The target is the ATP synthase epsilon chain from Leptotrichiaceae, and the sequence shown may be only one domain of it.

Target sequence: MAKSFNIEAITPSGVTFSTTAEFLKLRTVNGDIGIMADHMPLVTELSYGEMIVKQEKGEEVRYYIDGGFMEVNKERVLILGDEIIESSQIDIERAQREKEVEESKLSKLKEEEDIARANKKIQENLMKIKIGSR

Starting binder sequence: GETIKQRILRRADRLFRETEFRSQEDVFDAVRDFGRNNRRDRYQVLREISEEERERFLDDFHELMTTMVGVILGEATNDDVLRVVERIRRQ

Folding the sequences together gives this model.
Amino acid sequence: MAKSFNIEAITPSGVTFSTTAEFLKLRTVNGDIGIMADHMPLVTELSYGEMIVKQEKGEEVRYYIDGGFMEVNKERVLILGDEIIESSQIDIERAQREKEVEESKLSKLKEEEDIARANKKIQENLMKIKIGSR
Amino acid sequence: GETIKQRILRRADRLFRETEFRSQEDVFDAVRDFGRNNRRDRYQVLREISEEERERFLDDFHELMTTMVGVILGEATNDDVLRVVERIRRQ
């Protein structure tokens, strides 16, 4: 029987989920990290990507997260993300359309910052499509 | 001079004393940015303090972040954050 810990995931819309988990894997700006019960305290910035939560009953749930902030302490794991979407809830057709809109903009953009922003949006939508197509 | 810990606390104080948040999204953005902007300084503090002080600092930072999250959720007020800041300063 694996030891568990609490996760609270929050977006601007409020609490996305609050659950008890045995394992959490997600991408930080320094690479992928796995969290289990009794993990040492940690504060880190998150990158966009897949977040995997293995719930206490053995169920594994996958999410798209667009980056954010994570705090790990003895009492719980806190995740702040601008967007956190369960894989089954990802609108793949919308992500495809948004990707195509950003791609069509690229050839017309001249400012380096605008090009970078468009490319980031393309990569985020590709990730959503990948995660949602599982 | 101002220590790195004092700088973190000043940023929290300024943010919650000087900002009139208009929406839950505004509070969320502020707290997220505070966490991101203080990540490097937090690591710097941990390298400079003793192991005995480390646990207290981590507990203090946890309480500060938890209280800020309470403001996001409507369970705490700006004054609750300011009170936590002041308590930590007096240690």

Every structure and every effect on binding described here was computed; nothing was measured in a laboratory.

The first design carried the swap R36Y, on helix 2 of the binder. It was expected to leave binding about as it was. In the starting binder, R36 lay against the target's E45 and formed a salt bridge with it. Y36 stayed on E45 but traded the charge pairing for a hydrogen bond, while the binder's H62 picked up a hydrogen bond to the target's R76. One polar link had replaced another, which may be why little changed. The starting binder remained the current lead, with R36 in place.

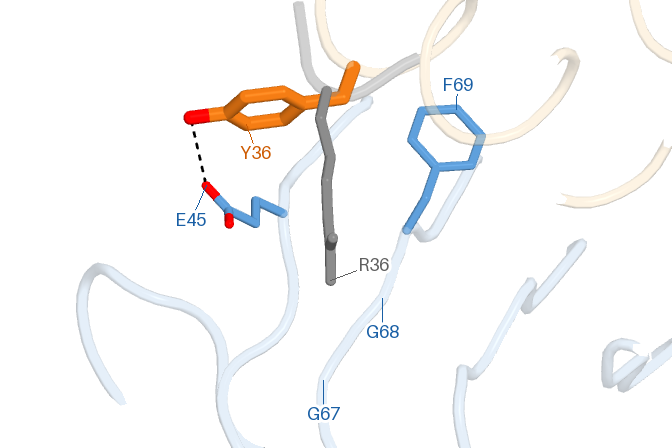
Close-up of R36Y, with the old side chain in gray, the new one in orange and the target's E45, G67, G68 and F69 in blue. Throughout, dashed lines are the polar contacts of just the one model drawn; the text goes by what most predictions agree on, which may be fewer bonds.

The next design took F28M, also on helix 2. As far as binding the target goes, the swap was predicted to be strongly detrimental. F28 was in contact with six target residues: I10, T11, P12, L80, G81 and D82. With M28, the modelling no longer settled on a binding arrangement it could trust, so there were no new contacts to compare. Methionine is greasy and of similar length, but it has no aromatic ring, and the loss of that flat, rigid group probably mattered here. F28 was kept.

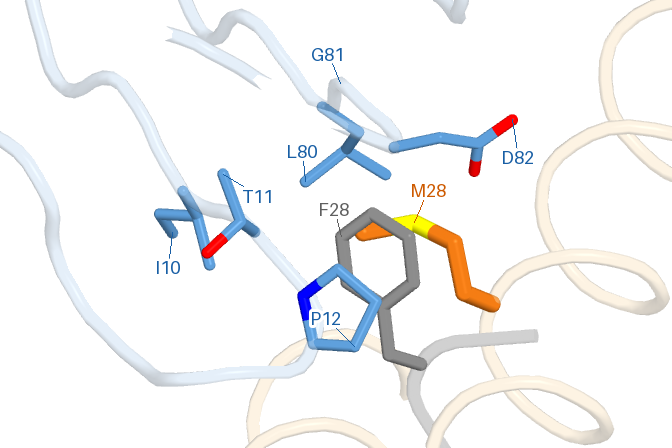
Close-up of F28M, with the target's I10, T11, P12, L80, G81 and D82.

L73Y moved the work to helix 3. The predicted outcome was a loss of affinity, plain but not among the largest. L73 had been nestled against the target's I10 and V15, two greasy side chains. Y73 came back without a reliable placement on the target. Tyrosine is bulkier than leucine and carries a polar hydroxyl, so it was probably a poorer match for this small hydrophobic contact. The current lead kept L73.

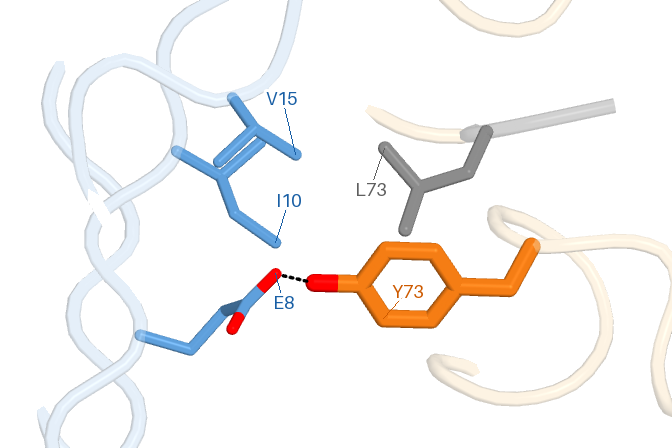
Close-up of L73Y, with the target's E8, I10 and V15.

Back on helix 2, the following design tried R32H. Were the binder to take on this swap, the result would be a predicted loss of binding, again a plain one. R32 both touched the target's D82 and paired with it in a salt bridge, positive against negative. For H32 the model offered no dependable pose. Histidine is shorter than arginine and mostly uncharged at neutral pH, so it was likely a weaker partner for an acidic residue. R32 stayed.

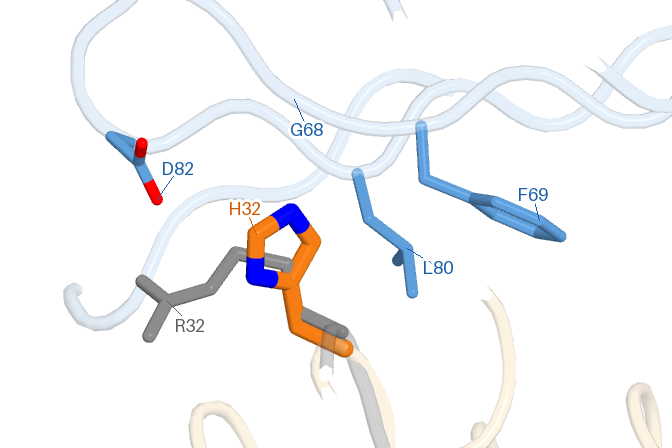
Close-up of R32H, with the target's G68, F69, L80 and D82.

Q24I came next, near the start of the helix 2 contact surface. Standing against the current lead, it was predicted to underperform, by a plain margin. Q24 had made only glancing contact with the target's P12, S13 and G14, and I24 gave no trustworthy pose at all. Such light contacts don't explain much of a loss. One possibility is that isoleucine, which has no polar group in its side chain, suited this stretch of loop less well than glutamine. Q24 was retained.

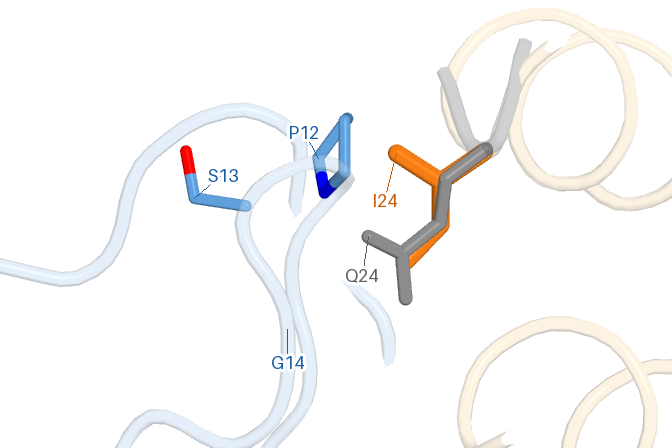
Close-up of Q24I, with the target's P12, S13 and G14.

A second swap at position 28 was F28L. It was expected to weaken binding severely. The phenylalanine it replaced was the one spread over the target's I10, T11, P12, L80, G81 and D82, and L28, like M28 before it, left the model without a confident arrangement. Leucine is fully hydrophobic, so greasiness alone was apparently not enough at this position. Both results fit the idea that the aromatic ring itself was needed. F28 remained in the current lead.

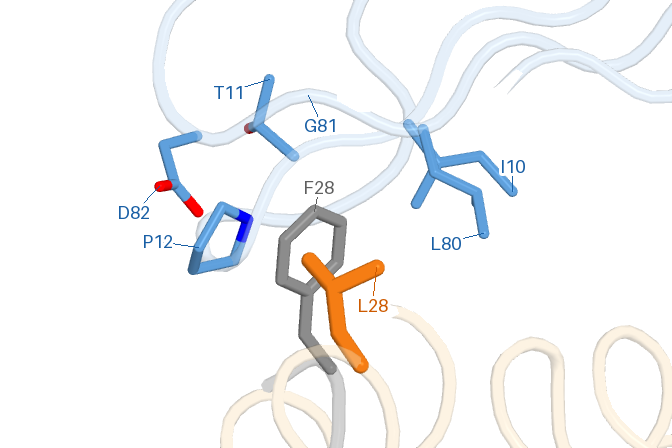
Close-up of F28L, with the target's I10, T11, P12, L80, G81 and D82.

The same position was then given a charge, with F28E. As far as binding the target goes, this swap too was predicted to be heavily detrimental. It removed the ring that met I10, P12 and L80 on the target and put a negative group in a neighborhood that includes the target's own negative D82. No reliable pose was found for E28. Losing the aromatic surface would account for this result as it did for M28 and L28, and repulsion between like charges may have added to it. The current lead was unchanged.

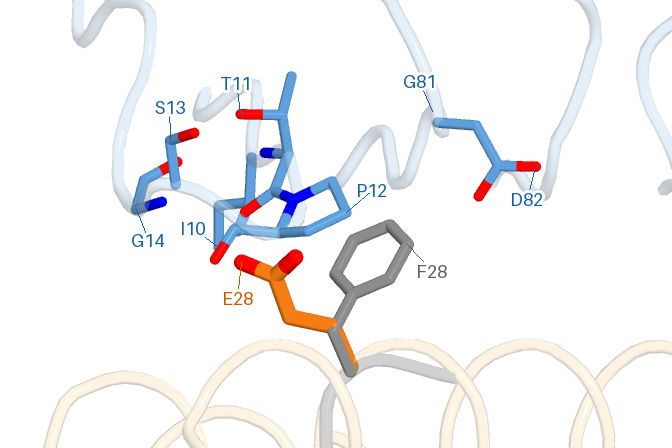
Close-up of F28E, the variant laid onto the earlier design's pose, with the target's I10, T11, P12, S13, G14, G81 and D82.

V69Y returned to helix 3. The predicted outcome was a large loss of affinity. V69 had one listed partner, the target's L78, and the two small hydrophobic side chains sat together. Once Y69 took its place, the computed complex had no believable binding pose. Tyrosine is far larger than valine, so the likeliest reading is that there was no room for it between helix and target. V69 was kept.

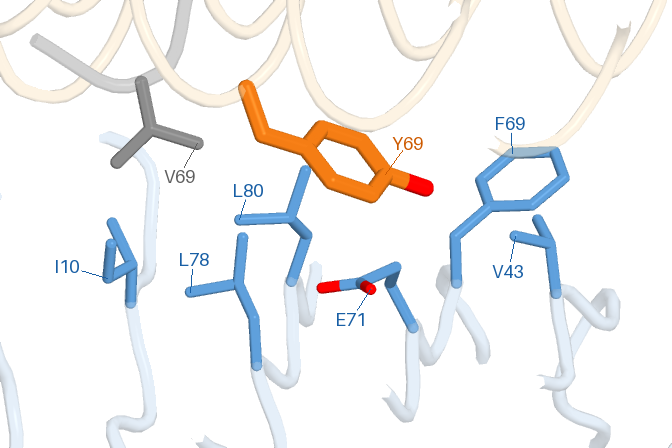
Close-up of V69Y, with the target's I10, V43, F69, E71, L78 and L80.

E25D was a subtler swap on helix 2, since it kept the negative charge and removed a single carbon from the side chain. Were the binder to take it on, the result would be a predicted loss of binding, plain in size. E25 rested on the target's P12, while D25 gave no pose worth trusting. The shorter side chain may have reached P12 less well, but so small a change makes that a tentative explanation. E25 stayed in the current lead.

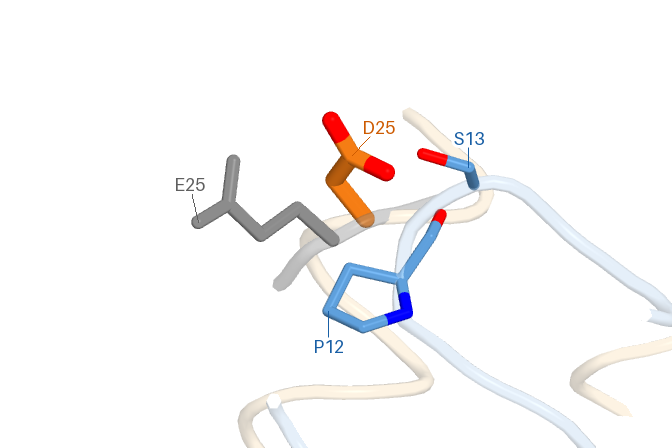
Close-up of E25D in the starting binder, with the target's P12 and S13.

The next design carried R39I, in the middle of the helix 2 surface. Standing against the current lead, it was predicted to outperform it by a large margin. R39 had touched only the target's T44. I39 lay against V43, T44, E45 and F69, a patch with two hydrophobic members. Elsewhere, the side chain of Q24 gained hydrogen bonds to the backbone of the target's P12 and S13, and H62 came to rest on R76. A greasy side chain probably suited this patch better than a charged one that had no acidic partner there. The design with I39 became the current lead.

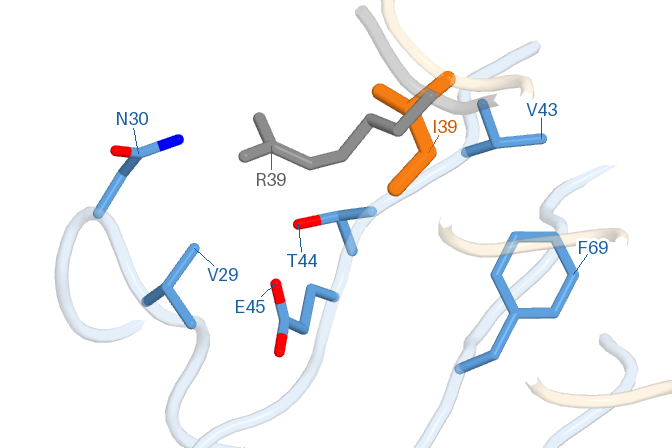
Close-up of R39I, with the target's V29, N30, V43, T44, E45 and F69.

G35A was then built on that new lead, adding one methyl group to helix 2. It was expected to weaken binding greatly. G35 had only skimmed the target's F69, and A35 pressed against it more fully. Other contacts shifted as well. The binder's R40 formed a salt bridge with the target's E45, and Y43 met N30 with a hydrogen bond, but Q24 lost its bonds to the backbone of P12 and S13, and E55 lost its salt bridge with K74. The extra bulk may have forced the helix to settle differently, at a net cost. G35 was kept alongside I39.

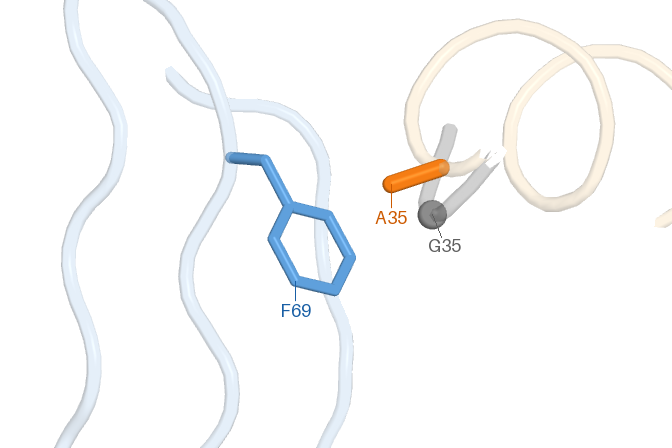
Close-up of G35A, with the target's F69.

E25D was tried again, this time in the presence of I39. As far as binding the target goes, it was now predicted to be roughly neutral. D25 held on to P12 just as E25 had, and H62 gained a hydrogen bond to the target's R76. The same swap had looked harmful in the starting binder, so its effect seemed to depend on the rest of the interface. Perhaps a better-anchored helix could absorb a slightly shorter side chain. With no clear advantage, D25 was not carried forward.

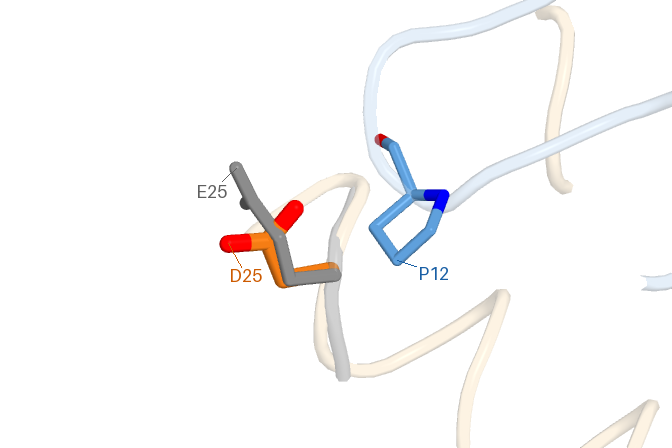
Close-up of E25D in the binder carrying I39, with the target's P12.

R42F changed another arginine of helix 2. The predicted outcome was a gain of affinity, plain in size. Both R42 and F42 rested on the target's V43, so the partner stayed the same while the character of the contact changed. An aromatic, uncharged side chain is probably a more natural neighbor for valine than arginine is. H62 also gained a hydrogen bond to R76, but that bond had appeared with R36Y and with the second E25D, neither of which improved matters, so it is unlikely to be the whole story. F42 joined I39 in the current lead.

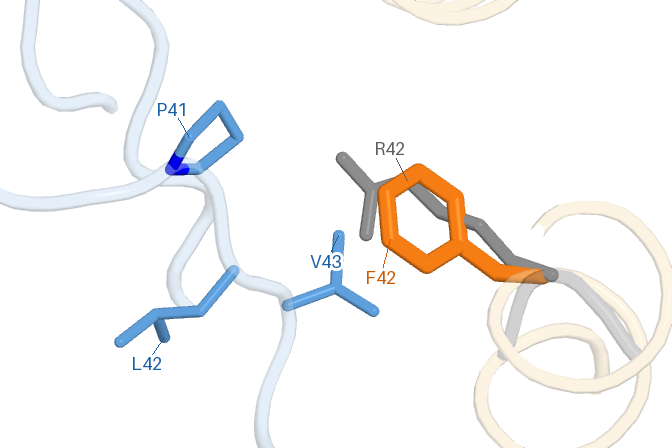
Close-up of R42F, with the target's P41, L42 and V43.

On helix 3, M65K was the next swap. Were the binder to take it on, the result would be a large predicted loss of binding. M65 had been in contact with the target's F69, E71 and L78. K65 still reached F69 and E71 but let go of L78, and H62 no longer lay against R76. Lysine might have been hoped to pair with the acidic E71, yet no salt bridge appeared. A charged group among hydrophobic neighbors was the probable cost. M65 remained.

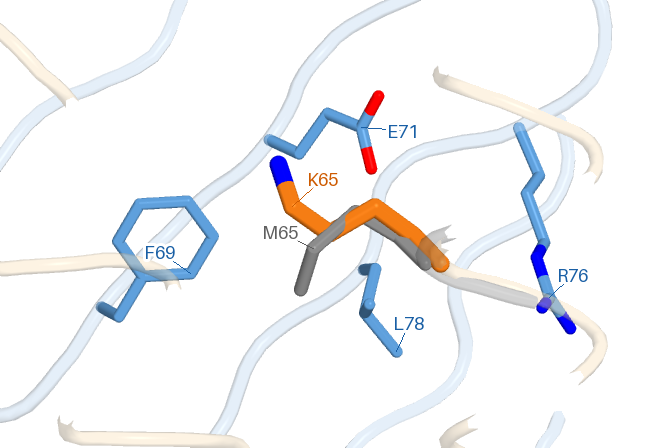
Close-up of M65K, with the target's F69, E71, R76 and L78.

F61H followed, also on helix 3. Standing against the current lead, it was predicted to underperform badly. F61 lay against V43 and E71 of the target, and H61 produced no arrangement the model could stand behind. Histidine keeps an aromatic ring, but a smaller and more polar one, which was likely a poorer companion for V43. F61 was retained.

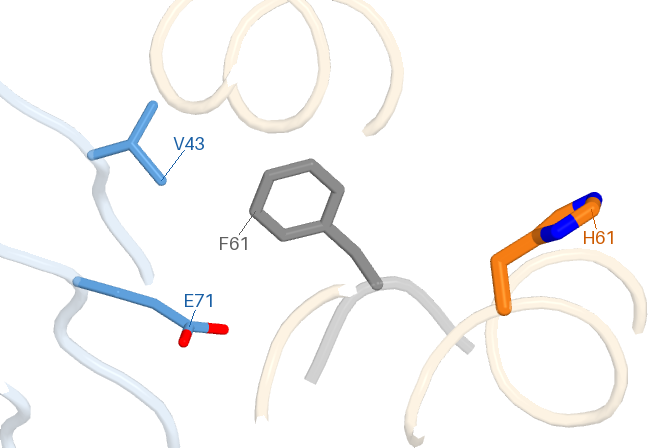
Close-up of F61H, the variant laid onto the earlier design's pose, with the target's V43 and E71.

I39Y revisited the position that R39I had altered. It was expected to weaken binding severely. I39 had covered V43, T44, E45 and F69, whereas Y39 touched only V43 and E45. The losses spread: H62 gave up its hydrogen bond to R76, and M65 its contact with L78. Tyrosine is larger than isoleucine and has a polar end, so it probably fitted this compact patch less well. I39 stayed.

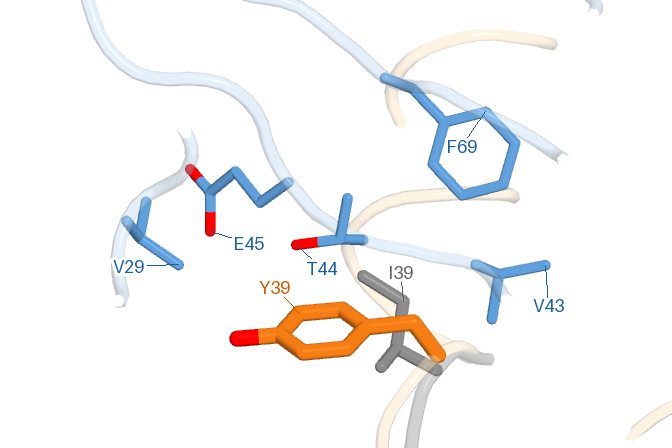
Close-up of I39Y, with the target's V29, V43, T44, E45 and F69.

R36V went back to the position of the very first swap, now with I39 and F42 in place. As far as binding the target goes, it was predicted to be about neutral. R36 had its salt bridge with the target's E45; V36 gave that up, kept touching E45 and added contact with F69. The gain in hydrophobic contact may have offset the lost charge pairing. R36 was left as it was.

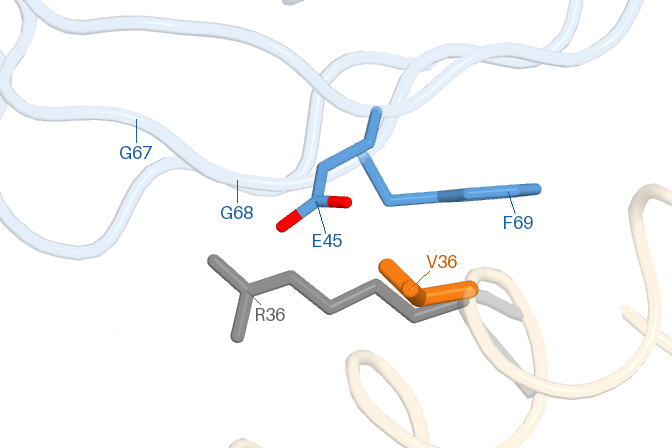
Close-up of R36V, with the target's E45, G67, G68 and F69.

R36S put a small polar residue at the same place. The predicted outcome was no clear change in affinity. S36 merely brushed E45, G68 and F69 and had no salt bridge, yet the design held level with the current lead. Together with Y36 and V36, this suggests that the salt bridge from R36 to E45 contributed little overall. The current lead again kept R36.

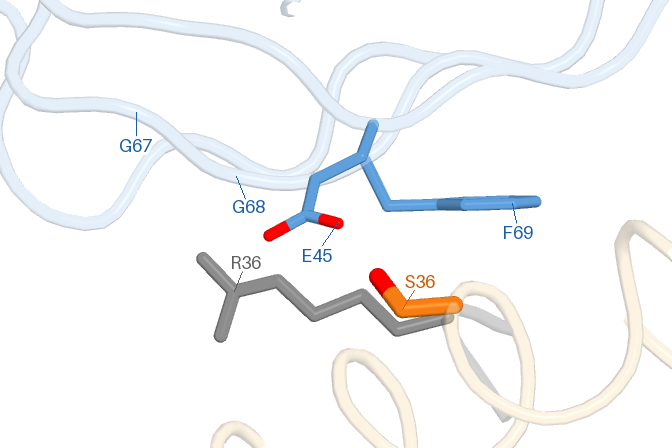
Close-up of R36S, with the target's E45, G67, G68 and F69.

The best design overall was therefore the starting binder with two swaps, R39I and R42F, and it was predicted to bind far better than the start.

Best binder sequence: GETIKQRILRRADRLFRETEFRSQEDVFDAVRDFGRNNIRDFYQVLREISEEERERFLDDFHELMTTMVGVILGEATNDDVLRVVERIRRQ

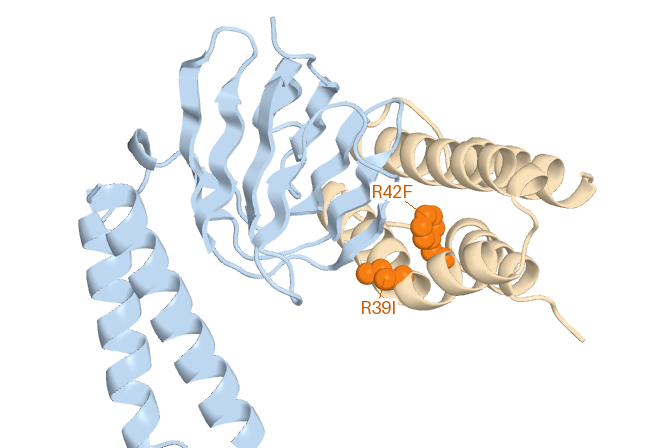
The whole complex of the best binder, pale orange, on the target, pale blue, with the side chains that differ from the start shown as orange spheres.

What the predictions favor is a binder that meets this target with two helices, each offering mostly hydrophobic side chains and a few well-placed polar ones. On helix 2, position 28 called for phenylalanine: methionine, leucine and glutamate all failed badly against the pocket of I10, T11, P12, L80, G81 and D82. Position 39 favored isoleucine, which covered V43, T44, E45 and F69, over both arginine and the larger tyrosine. Position 42, facing V43, did better with phenylalanine than with arginine.

On helix 3, the hydrophobic residues F61, M65, V69 and L73 each lost out when replaced by something more polar, charged or bulky. Only one replacement was tried at each, so the safest lesson is to keep them greasy and close to their present size.

Charge seemed to matter where it had a true partner. R32, opposite the target's D82, was worth keeping, though histidine was the only alternative tried. R36, opposite E45, could become tyrosine, valine or serine with little predicted effect, which makes it a reasonable place to change for other reasons. At position 24, glutamine was preferred to isoleucine, and in the best design it bonded to the backbone of P12 and S13. Position 25 tolerated aspartate only once I39 was present, a reminder that a swap judged in one background may deserve a second look in another.

The main things to avoid were extra bulk where the helices run close to the target, as at G35 and V69, and a charge set against hydrophobic neighbors, as with K65. A larger count of contacts was no guarantee either: A35 gained several and was still predicted to bind far worse.